# Refining a minibinder against a Pseudomonas DUF3077 protein

The target is a DUF3077 domain-containing protein from Pseudomonas.

Target sequence: MNLSPVNTTAGVATFSNCTAASEPLFRVNPGVPSTEALAQASVLMDCINRLTLIGGVDDEGGAPIWAAHYLGEQVKALIDDVGMGLRDGRGAKEAD

Starting binder: MSIEERIAAQQEKVDAKIAELRRVMESPDSSIEAKIEVLSQDLELFKELFRLFEELLAEKEAEENN

Co-folded model of the target and the binder:
Amino acid sequence: MNLSPVNTTAGVATFSNCTAASEPLFRVNPGVPSTEALAQASVLMDCINRLTLIGGVDDEGGAPIWAAHYLGEQVKALIDDVGMGLRDGRGAKEAD
Amino acid sequence: MSIEERIAAQQEKVDAKIAELRRVMESPDSSIEAKIEVLSQDLELFKELFRLFEELLAEKEAEENN
């Protein structure tokens, strides 16, 4: 509608693939305001930074580093889905 | 280049780094230091991609208000 002119997630980007089937476990939900999705990605990037530092100083660094890796996949999916939502909306509507 | 072209180029860099990170994380021979280095590189690429998206979103909103 006119009140929310396609500045939302597309609901297409996926993450956390199963190795054997190459099937994703998760998908970004459609219709999330893009600014909220990007704000979440920013929080996750801060978490990645901290987890990487923890992994660098701890003999048990495996778990924090794996967590950082999985959060990175989420960050990528969020940003990609925002991009897909933005691409879908503005340029095409003005072409009329 | 346009912001959209810069984003596409940065997305390709992030995609390649994530693929590298997956290989490093799953390798029994990769040290924790190697994993940390690839993660740090990935985070830097995310920061730039995030900045480009903020720029794009700001441009879209400015056009909407004018």
């Amino acid at each position: 509608m006119n009140l929310s002119p396609v500045n939302t997630t597309a609901g297409v980007a996926t993450f956390s693939n199963c190795t054997a089937a190459s099937e994703p476990l998760f998908r970004v939900n459609p219709g999330v305001p893009s600014t909220e999705a990007l704000a979440q990605a920013s929080v996750l990037m801060d978490c990645i930074n901290r987890l990487t530092l923890i992994g660098g100083v701890d003999d048990e660094g495996g778990a924090p580093i794996w967590a950082a890796h999985y959060l990175g996949e989420q960050v990528k999916a969020l940003i990609d889905d925002v991009g897909m939502g933005l691409r879908d909306g503005r340029g095409a509507k003005e072409a009329d | 280049m346009s912001i959209e072209e810069r984003i596409a180029a940065q997305q390709e860099k992030v995609d390649a780094k994530i693929a590298e990170l997956r290989r490093v994380m799953e390798s029994p021979d990769s040290s924790i230091e190697a994993k940390i280095e690839v993660l740090s590189q990935d985070l830097e690429l995310f920061k730039e991609l995030f900045r480009l998206f903020e720029e794009l979103l700001a441009e879209k909103e400015a056009e909407e208000n004018n």

Every structure and outcome here comes from computer prediction, and none has been measured in an experiment.

## 1. L49H

The binder's Leu49, in helix 2, rests against the target's Ile79. What happens with histidine there?

Result: The swap is predicted to be strongly deleterious. The mutant cannot be placed reliably on the target, possibly because a rigid, polar ring fits poorly beside isoleucine.

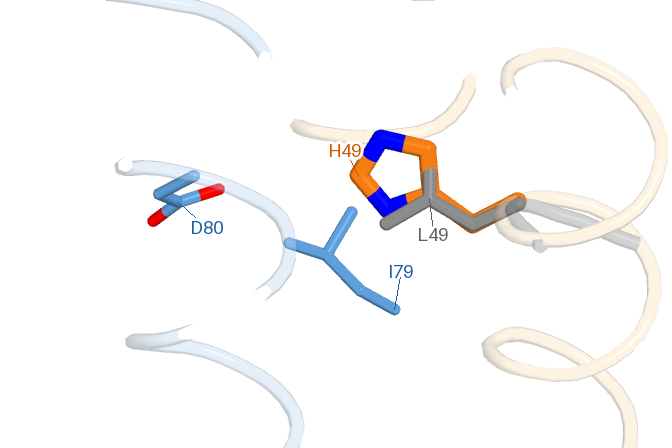
L49H overlaid on the starting pose near target Ile79 and Asp80, with the old side chain gray, the new one orange and target residues blue. The close-ups each come from a single predicted structure, whose polar contacts are dashed; the description keeps to bonds found in a majority of the models.

## 2. L57T/E64N

Binder Leu57 touches target Leu38 and Leu86, while binder Glu64 has no consistent partner. How do threonine and asparagine fare in their places?

Result: This mutant is expected to be a much weaker binder. Its bound arrangement is uncertain, and neither swap can be blamed separately.

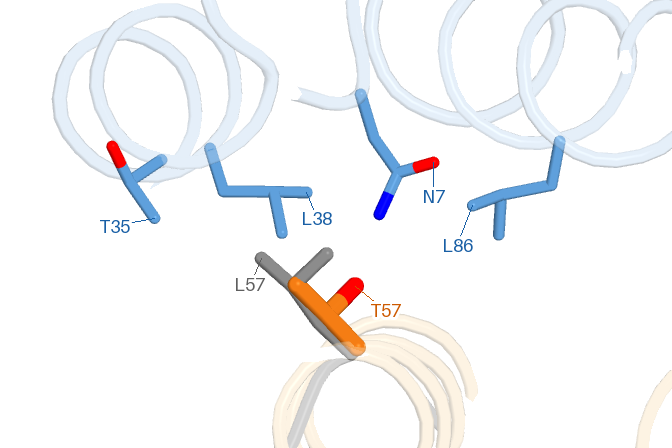
L57T with target Asn7, Thr35, Leu38 and Leu86.

## 3. L57I

What if binder Leu57 instead presents its isomer, isoleucine, to target Leu38 and Leu86?

Result: The prediction is neutral, so leucine stays. Ile57 loses target Leu38 but keeps Leu86, suggesting that this position need not reach both.

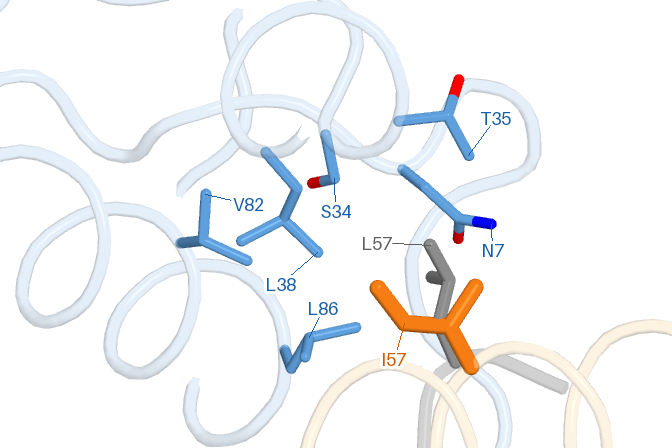
L57I with target Ser34, Leu38, Val82 and Leu86.

## 4. Q11L

In helix 1, binder Gln11 forms a hydrogen bond with target Asp80. What does a nonpolar leucine do here?

Result: A much weaker binder is expected, and no dependable complex emerges. Leucine cannot hydrogen-bond through its side chain and may be a poor neighbor for the charged aspartate.

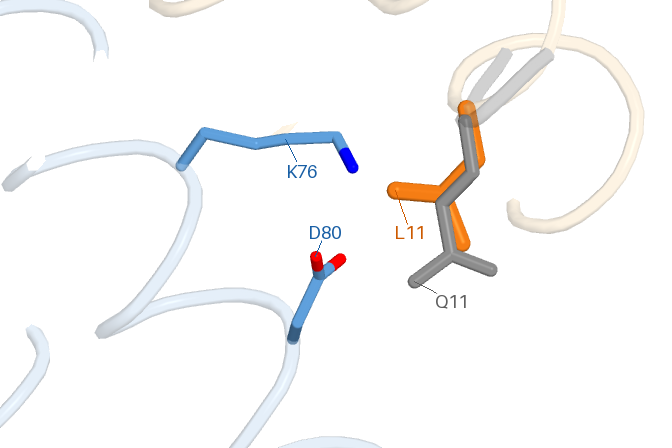
Q11L with target Lys76 and Asp80.

## 5. L21Y

Binder Leu21 lies against target His69. How does tyrosine, with its ring and hydroxyl, compare?

Result: Tyrosine is predicted to be highly deleterious. It keeps the contact with target His69 and adds a hydrogen bond to it. Binder Leu39 also reaches that histidine, but binder Ile32 leaves target Ile65. The larger ring may shift nearby packing at a cost the new bond cannot repay.

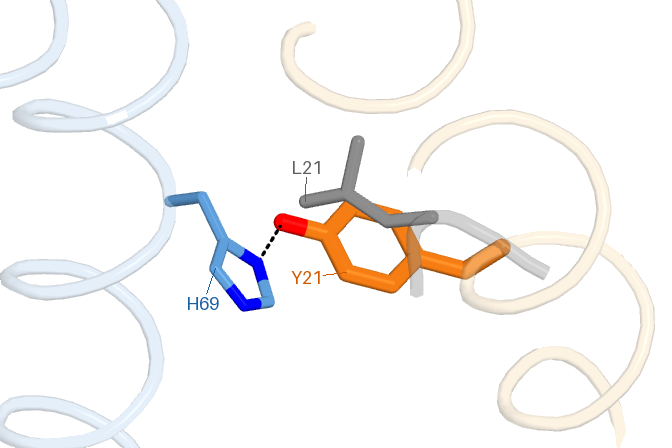
L21Y with target His69.

## 6. F46Y/L49Q

Binder Phe46 sits among target Met45, Gly72, Val75 and Lys76, and binder Leu49 meets target Ile79. What follows when both become more polar?

Result: The pair is predicted to be neutral and is not kept. Tyr46 loses target Met45 but hydrogen-bonds to the Gly72 backbone, and Gln49 still touches target Ile79. In binder helix 1, Ile7 gains contacts while Gln11, Val14 and Leu21 lose theirs, so gains and losses may cancel.

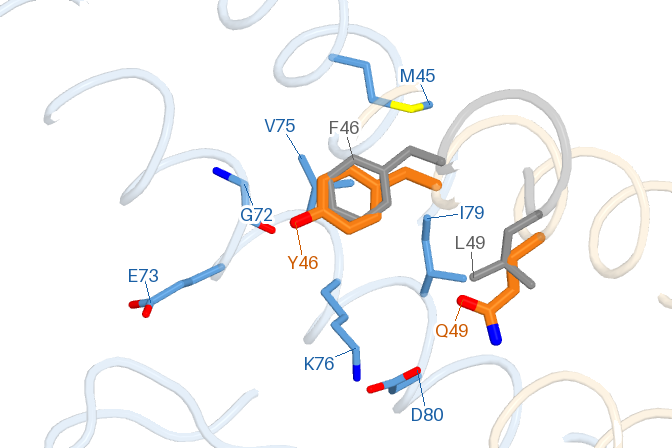
F46Y/L49Q with target Met45, Gly72, Val75, Lys76 and Ile79.

## 7. L21F/F50W

Binder Leu21 contacts target His69, and binder Phe50 covers target Leu38, Ser42 and Met45. What is the effect of enlarging both?

Result: Predicted binding is far weaker, with no trustworthy placement on the target. Crowding at either site is plausible, although there are no contacts to confirm it.

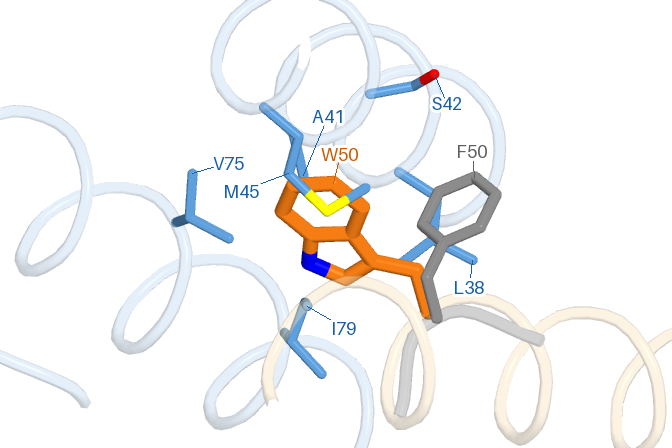
F50W overlaid on the starting pose, with target Leu38, Ser42 and Met45.

## 8. A8E/F50R

Binder Ala8 makes no lasting contact, whereas Phe50 lies across target Leu38, Ser42 and Met45. What if both become charged?

Result: The mutant is expected to be a stronger binder and becomes the running best. Arg50 keeps those target neighbors and hydrogen-bonds to Ser42. Binder Glu8 finds no steady partner, and Gln11 loses its bond to target Asp80. Arginine's hydrocarbon stem and polar tip may suit this mixed patch, though either swap could contribute.

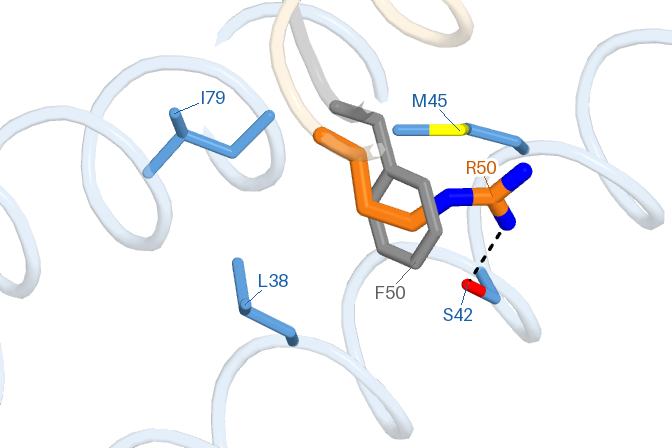
F50R with target Leu38, Ser42, Met45 and Ile79.

## 9. M25L/E64N

Binder Met25 nestles against target Ile65, Trp66 and His69, and binder Glu64 now grazes target Asn2. How does the running best respond to leucine and asparagine?

Result: The swaps are predicted to be severely deleterious. Leu25 retains the same partners, Asn64 has none, and binder Ile36 loses target Ile65. Binder Gln11 and Glu26 actually gain contacts, so the contacts do not readily explain so large a drop.

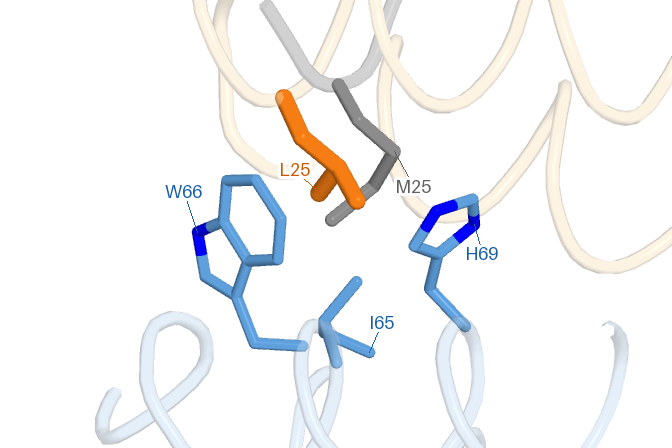
M25L with target Ile65, Trp66 and His69.

## 10. F46W

Binder Phe46 faces target Met45, Gly72, Val75 and Lys76. What comes of tryptophan's larger ring system?

Result: The mutant is expected to bind much more weakly. Trp46 trades target Gly72 for Ile79, and binder Arg50 loses its packing against target Ser42. The space over the glycine may accommodate a single ring, as in phenylalanine or tyrosine, better than a fused pair.

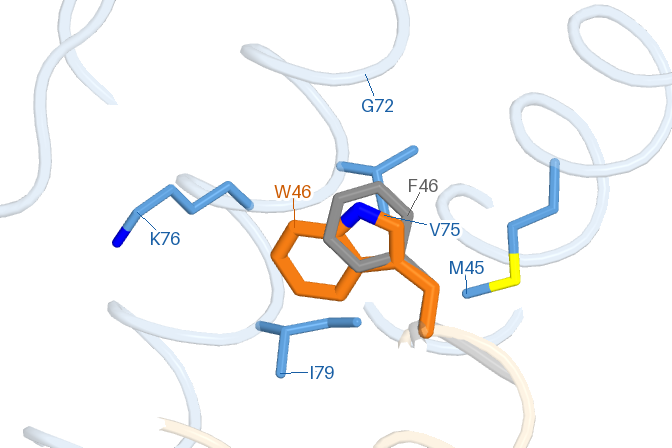
F46W with target Met45, Gly72, Val75, Lys76 and Ile79.

## 11. D15E

Binder Asp15 forms a salt bridge with target Lys76. Does lengthening the acid matter?

Result: The swap is predicted to be neutral, and aspartate stays. Glu15 preserves the bridge while lying near the like charge of target Asp80, so the extra reach seems to offer no net advantage.

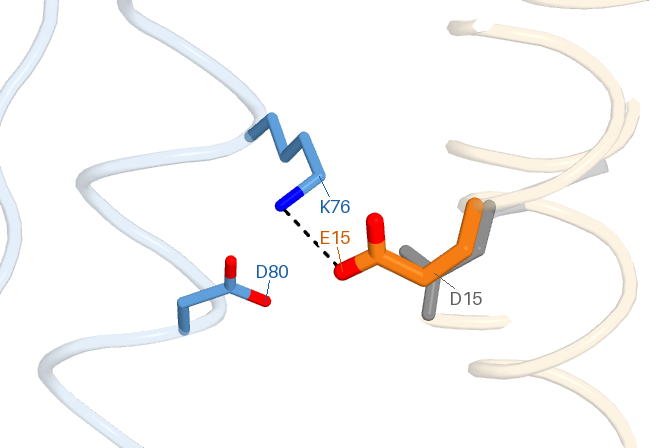
D15E with target Lys76 and Asp80.

## 12. R22N/M25W

Binder Arg22 pairs with target Glu73, and binder Met25 touches target Ile65, Trp66 and His69. What happens when the first loses its charge and the second grows?

Result: A weaker binder is expected. Asn22 has no stable contact, and although Trp25 keeps methionine's partners, binder Leu21 and Leu39 lose packing. The missing salt bridge, the added bulk or both could be responsible.

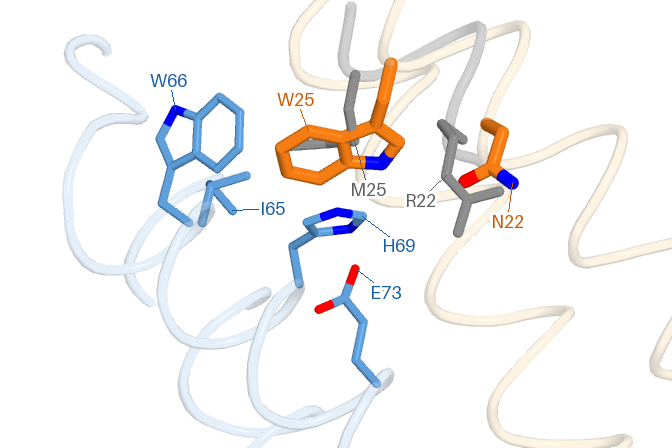
R22N/M25W with target Ile65, Trp66, His69 and Glu73.

## 13. L56Q/K60L

Binder Leu56 and Lys60 both lean on target Leu86. What if the first turns polar and the second nonpolar?

Result: Predicted binding is essentially unchanged, and neither swap is kept. Gln56 only brushes target Leu86 and Arg90, as Leu60 does target Asn7 and Leu86. Close packing at this end may contribute little.

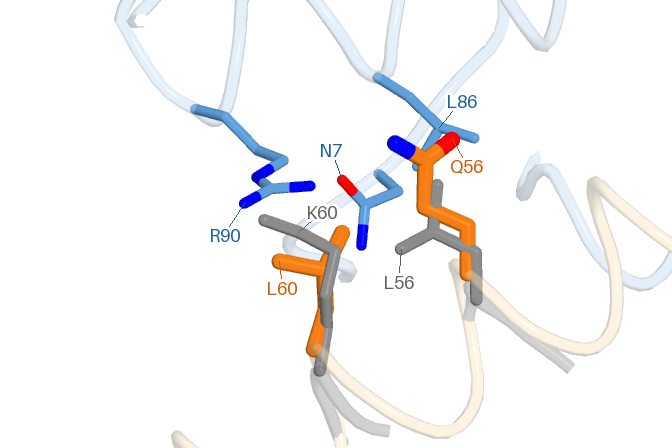
L56Q/K60L with target Asn7, Leu86 and Arg90.

## 14. I18S

Binder Ile18 presses against target Lys76. How does a small, polar serine compare?

Result: Serine is predicted to be beneficial and joins A8E/F50R in the running best. It still touches target Lys76, and binder Gln11 regains its hydrogen bond to target Asp80. A smaller, polar residue may suit these charged surroundings and let helix 1 settle.

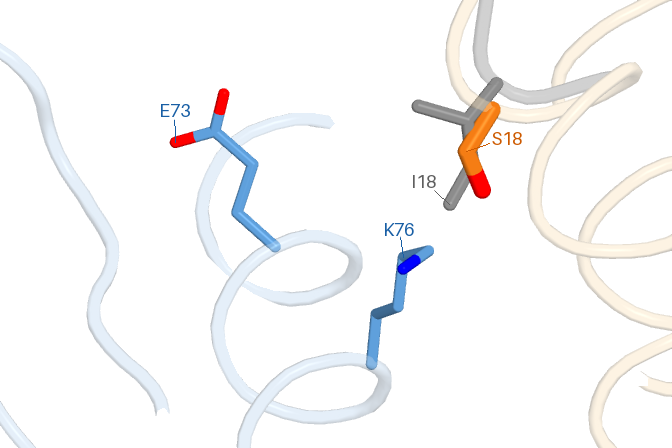
I18S with target Glu73 and Lys76.

## 15. L49M/E54D

Binder Leu49 contacts target Ile79, while binder Glu54 just skims target Leu38. What do a flexible methionine and a shorter acid change?

Result: The mutant is predicted to be neutral and is set aside. Both new residues keep the old contacts. Binder Phe46 and Phe53 gain packing while Arg50 loses target Met45, a rearrangement that apparently brings no net gain.

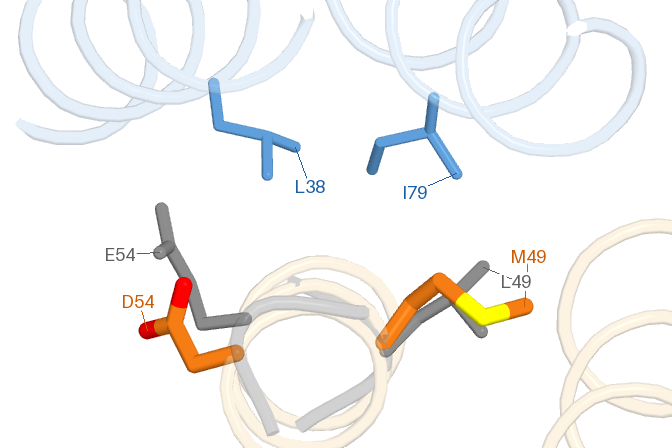
L49M/E54D with target Leu38 and Ile79.

## 16. M25L/L39F

Binder Met25 meets target Ile65, Trp66 and His69, and binder Leu39 meets target Thr52, Ala68 and His69. How do leucine and phenylalanine fare together?

Result: The combination is predicted to be strongly deleterious. Phe39 adds target Ile48, but Leu25 holds only target His69, and binder Val14 and Ser18 leave target Lys76. Both mutants containing M25L fall sharply, which hints that methionine matters, although neither isolates that swap.

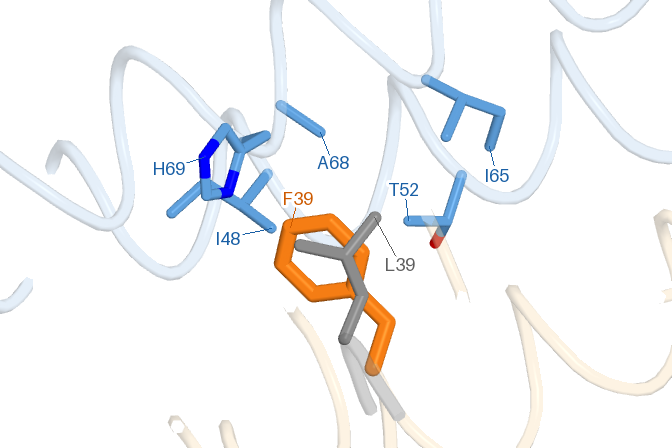
L39F with target Ile48, Thr52, Ala68 and His69.

## 17. F53A/K60F

Binder Phe53 spans target Ile79, Gly83 and Leu86, the last of which binder Lys60 also touches. What if the aromatic ring moves from position 53 to 60?

Result: This mutant is expected to be a weaker binder. Ala53 touches only target Leu38, while Phe60 reaches target Gly89 and Arg90. New peripheral contacts, including a salt bridge from binder Glu4 to target Arg90, may not make up for packing lost nearer the center.

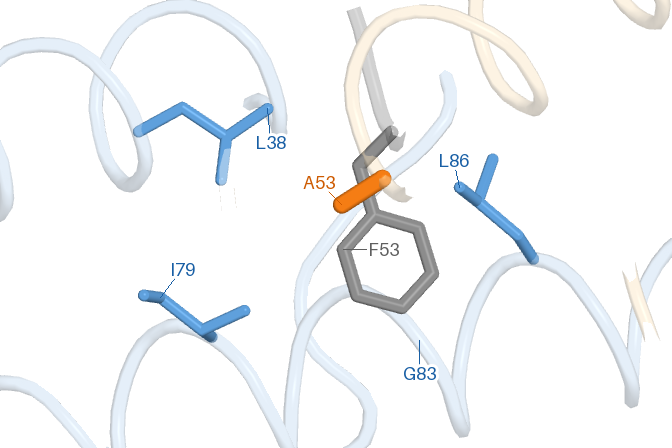
F53A with target Leu38, Ile79, Gly83 and Leu86.

## 18. F53L/E54L

Binder Phe53 lies on target Ile79, Gly83 and Leu86, and binder Glu54 scarcely reaches target Leu38. What does leucine at both positions do?

Result: The pair is predicted to be beneficial and enters the running best. Both leucines pack against target Leu38, and binder Leu53 and Phe46 touch target Ile79. Better nonpolar coverage may outweigh losses elsewhere, including the hydrogen bond from binder Arg50 to target Ser42. Neither swap can be credited alone.

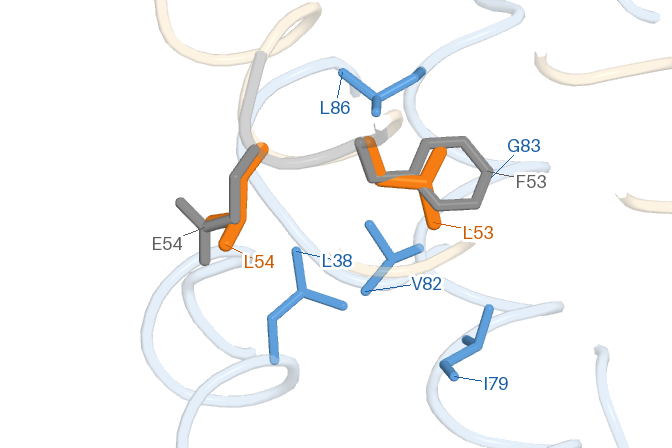
F53L/E54L with target Leu38, Ile79, Gly83 and Leu86.

## 19. L57T

Binder Leu57 now sits against target Ser34 and Leu86. What does threonine do without an accompanying swap?

Result: It is predicted to be neutral, so leucine remains. Thr57 makes only glancing contacts, suggesting a tolerant position. This casts suspicion on E64N in mutants 2 and 9, but the binder has changed since then, so the inference is tentative.

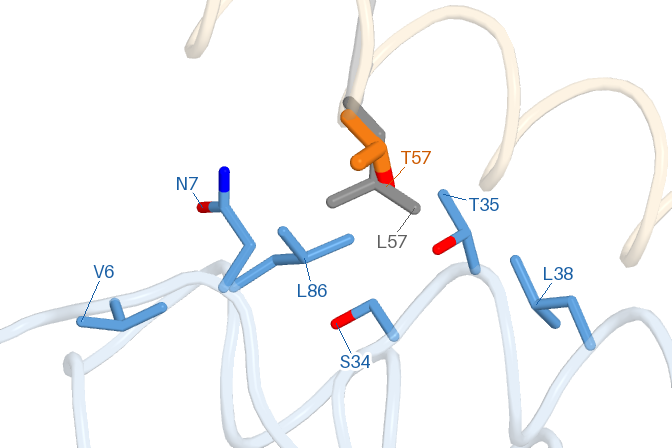
L57T with target Asn7, Ser34, Thr35 and Leu86.

## The final design and what the target wants

The overall best design is mutant 18, which carries A8E/I18S/F50R/F53L/E54L. It is expected to be a much stronger binder than the start, and its interface is predicted with confidence.

Final binder: MSIEERIEAQQEKVDAKSAELRRVMESPDSSIEAKIEVLSQDLELFKELRRLLLELLAEKEAEENN

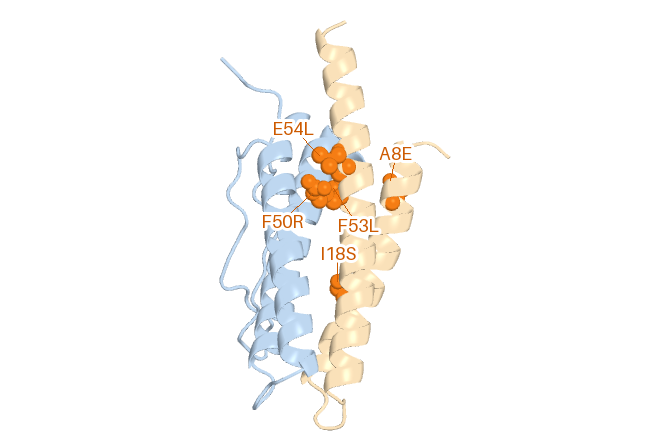
The final complex, with the target pale blue, the binder pale orange and side chains that differ from the start as orange spheres.

The predictions favor a largely nonpolar face on binder helix 2. Leu39 and Leu43 cover the target around Met45, Ile48, Thr52 and Ala68, a single aromatic ring at 46 lies over target Gly72, and leucine or methionine at 49 meets target Ile79. Leucines at 53 and 54 together cover target Leu38. Arginine at 50, introduced alongside Glu8, adds packing and a hydrogen bond to that target leucine's backbone.

On binder helix 1, they favor polar residues facing target Lys76 and Asp80: glutamine at 11, an acid at 15 and a small serine at 18. Binder Leu21 and Met25 are best retained beside target His69, while binder positions 56, 57 and 60 appear more forgiving.

The predictions disfavor leucine at binder position 11, tyrosine at 21, tryptophan at 46 and histidine at 49. Mutants carrying M25L, E64N or F53A also fare poorly, although these swaps appear only in pairs. An added contact or hydrogen bond is best judged together with the packing it displaces.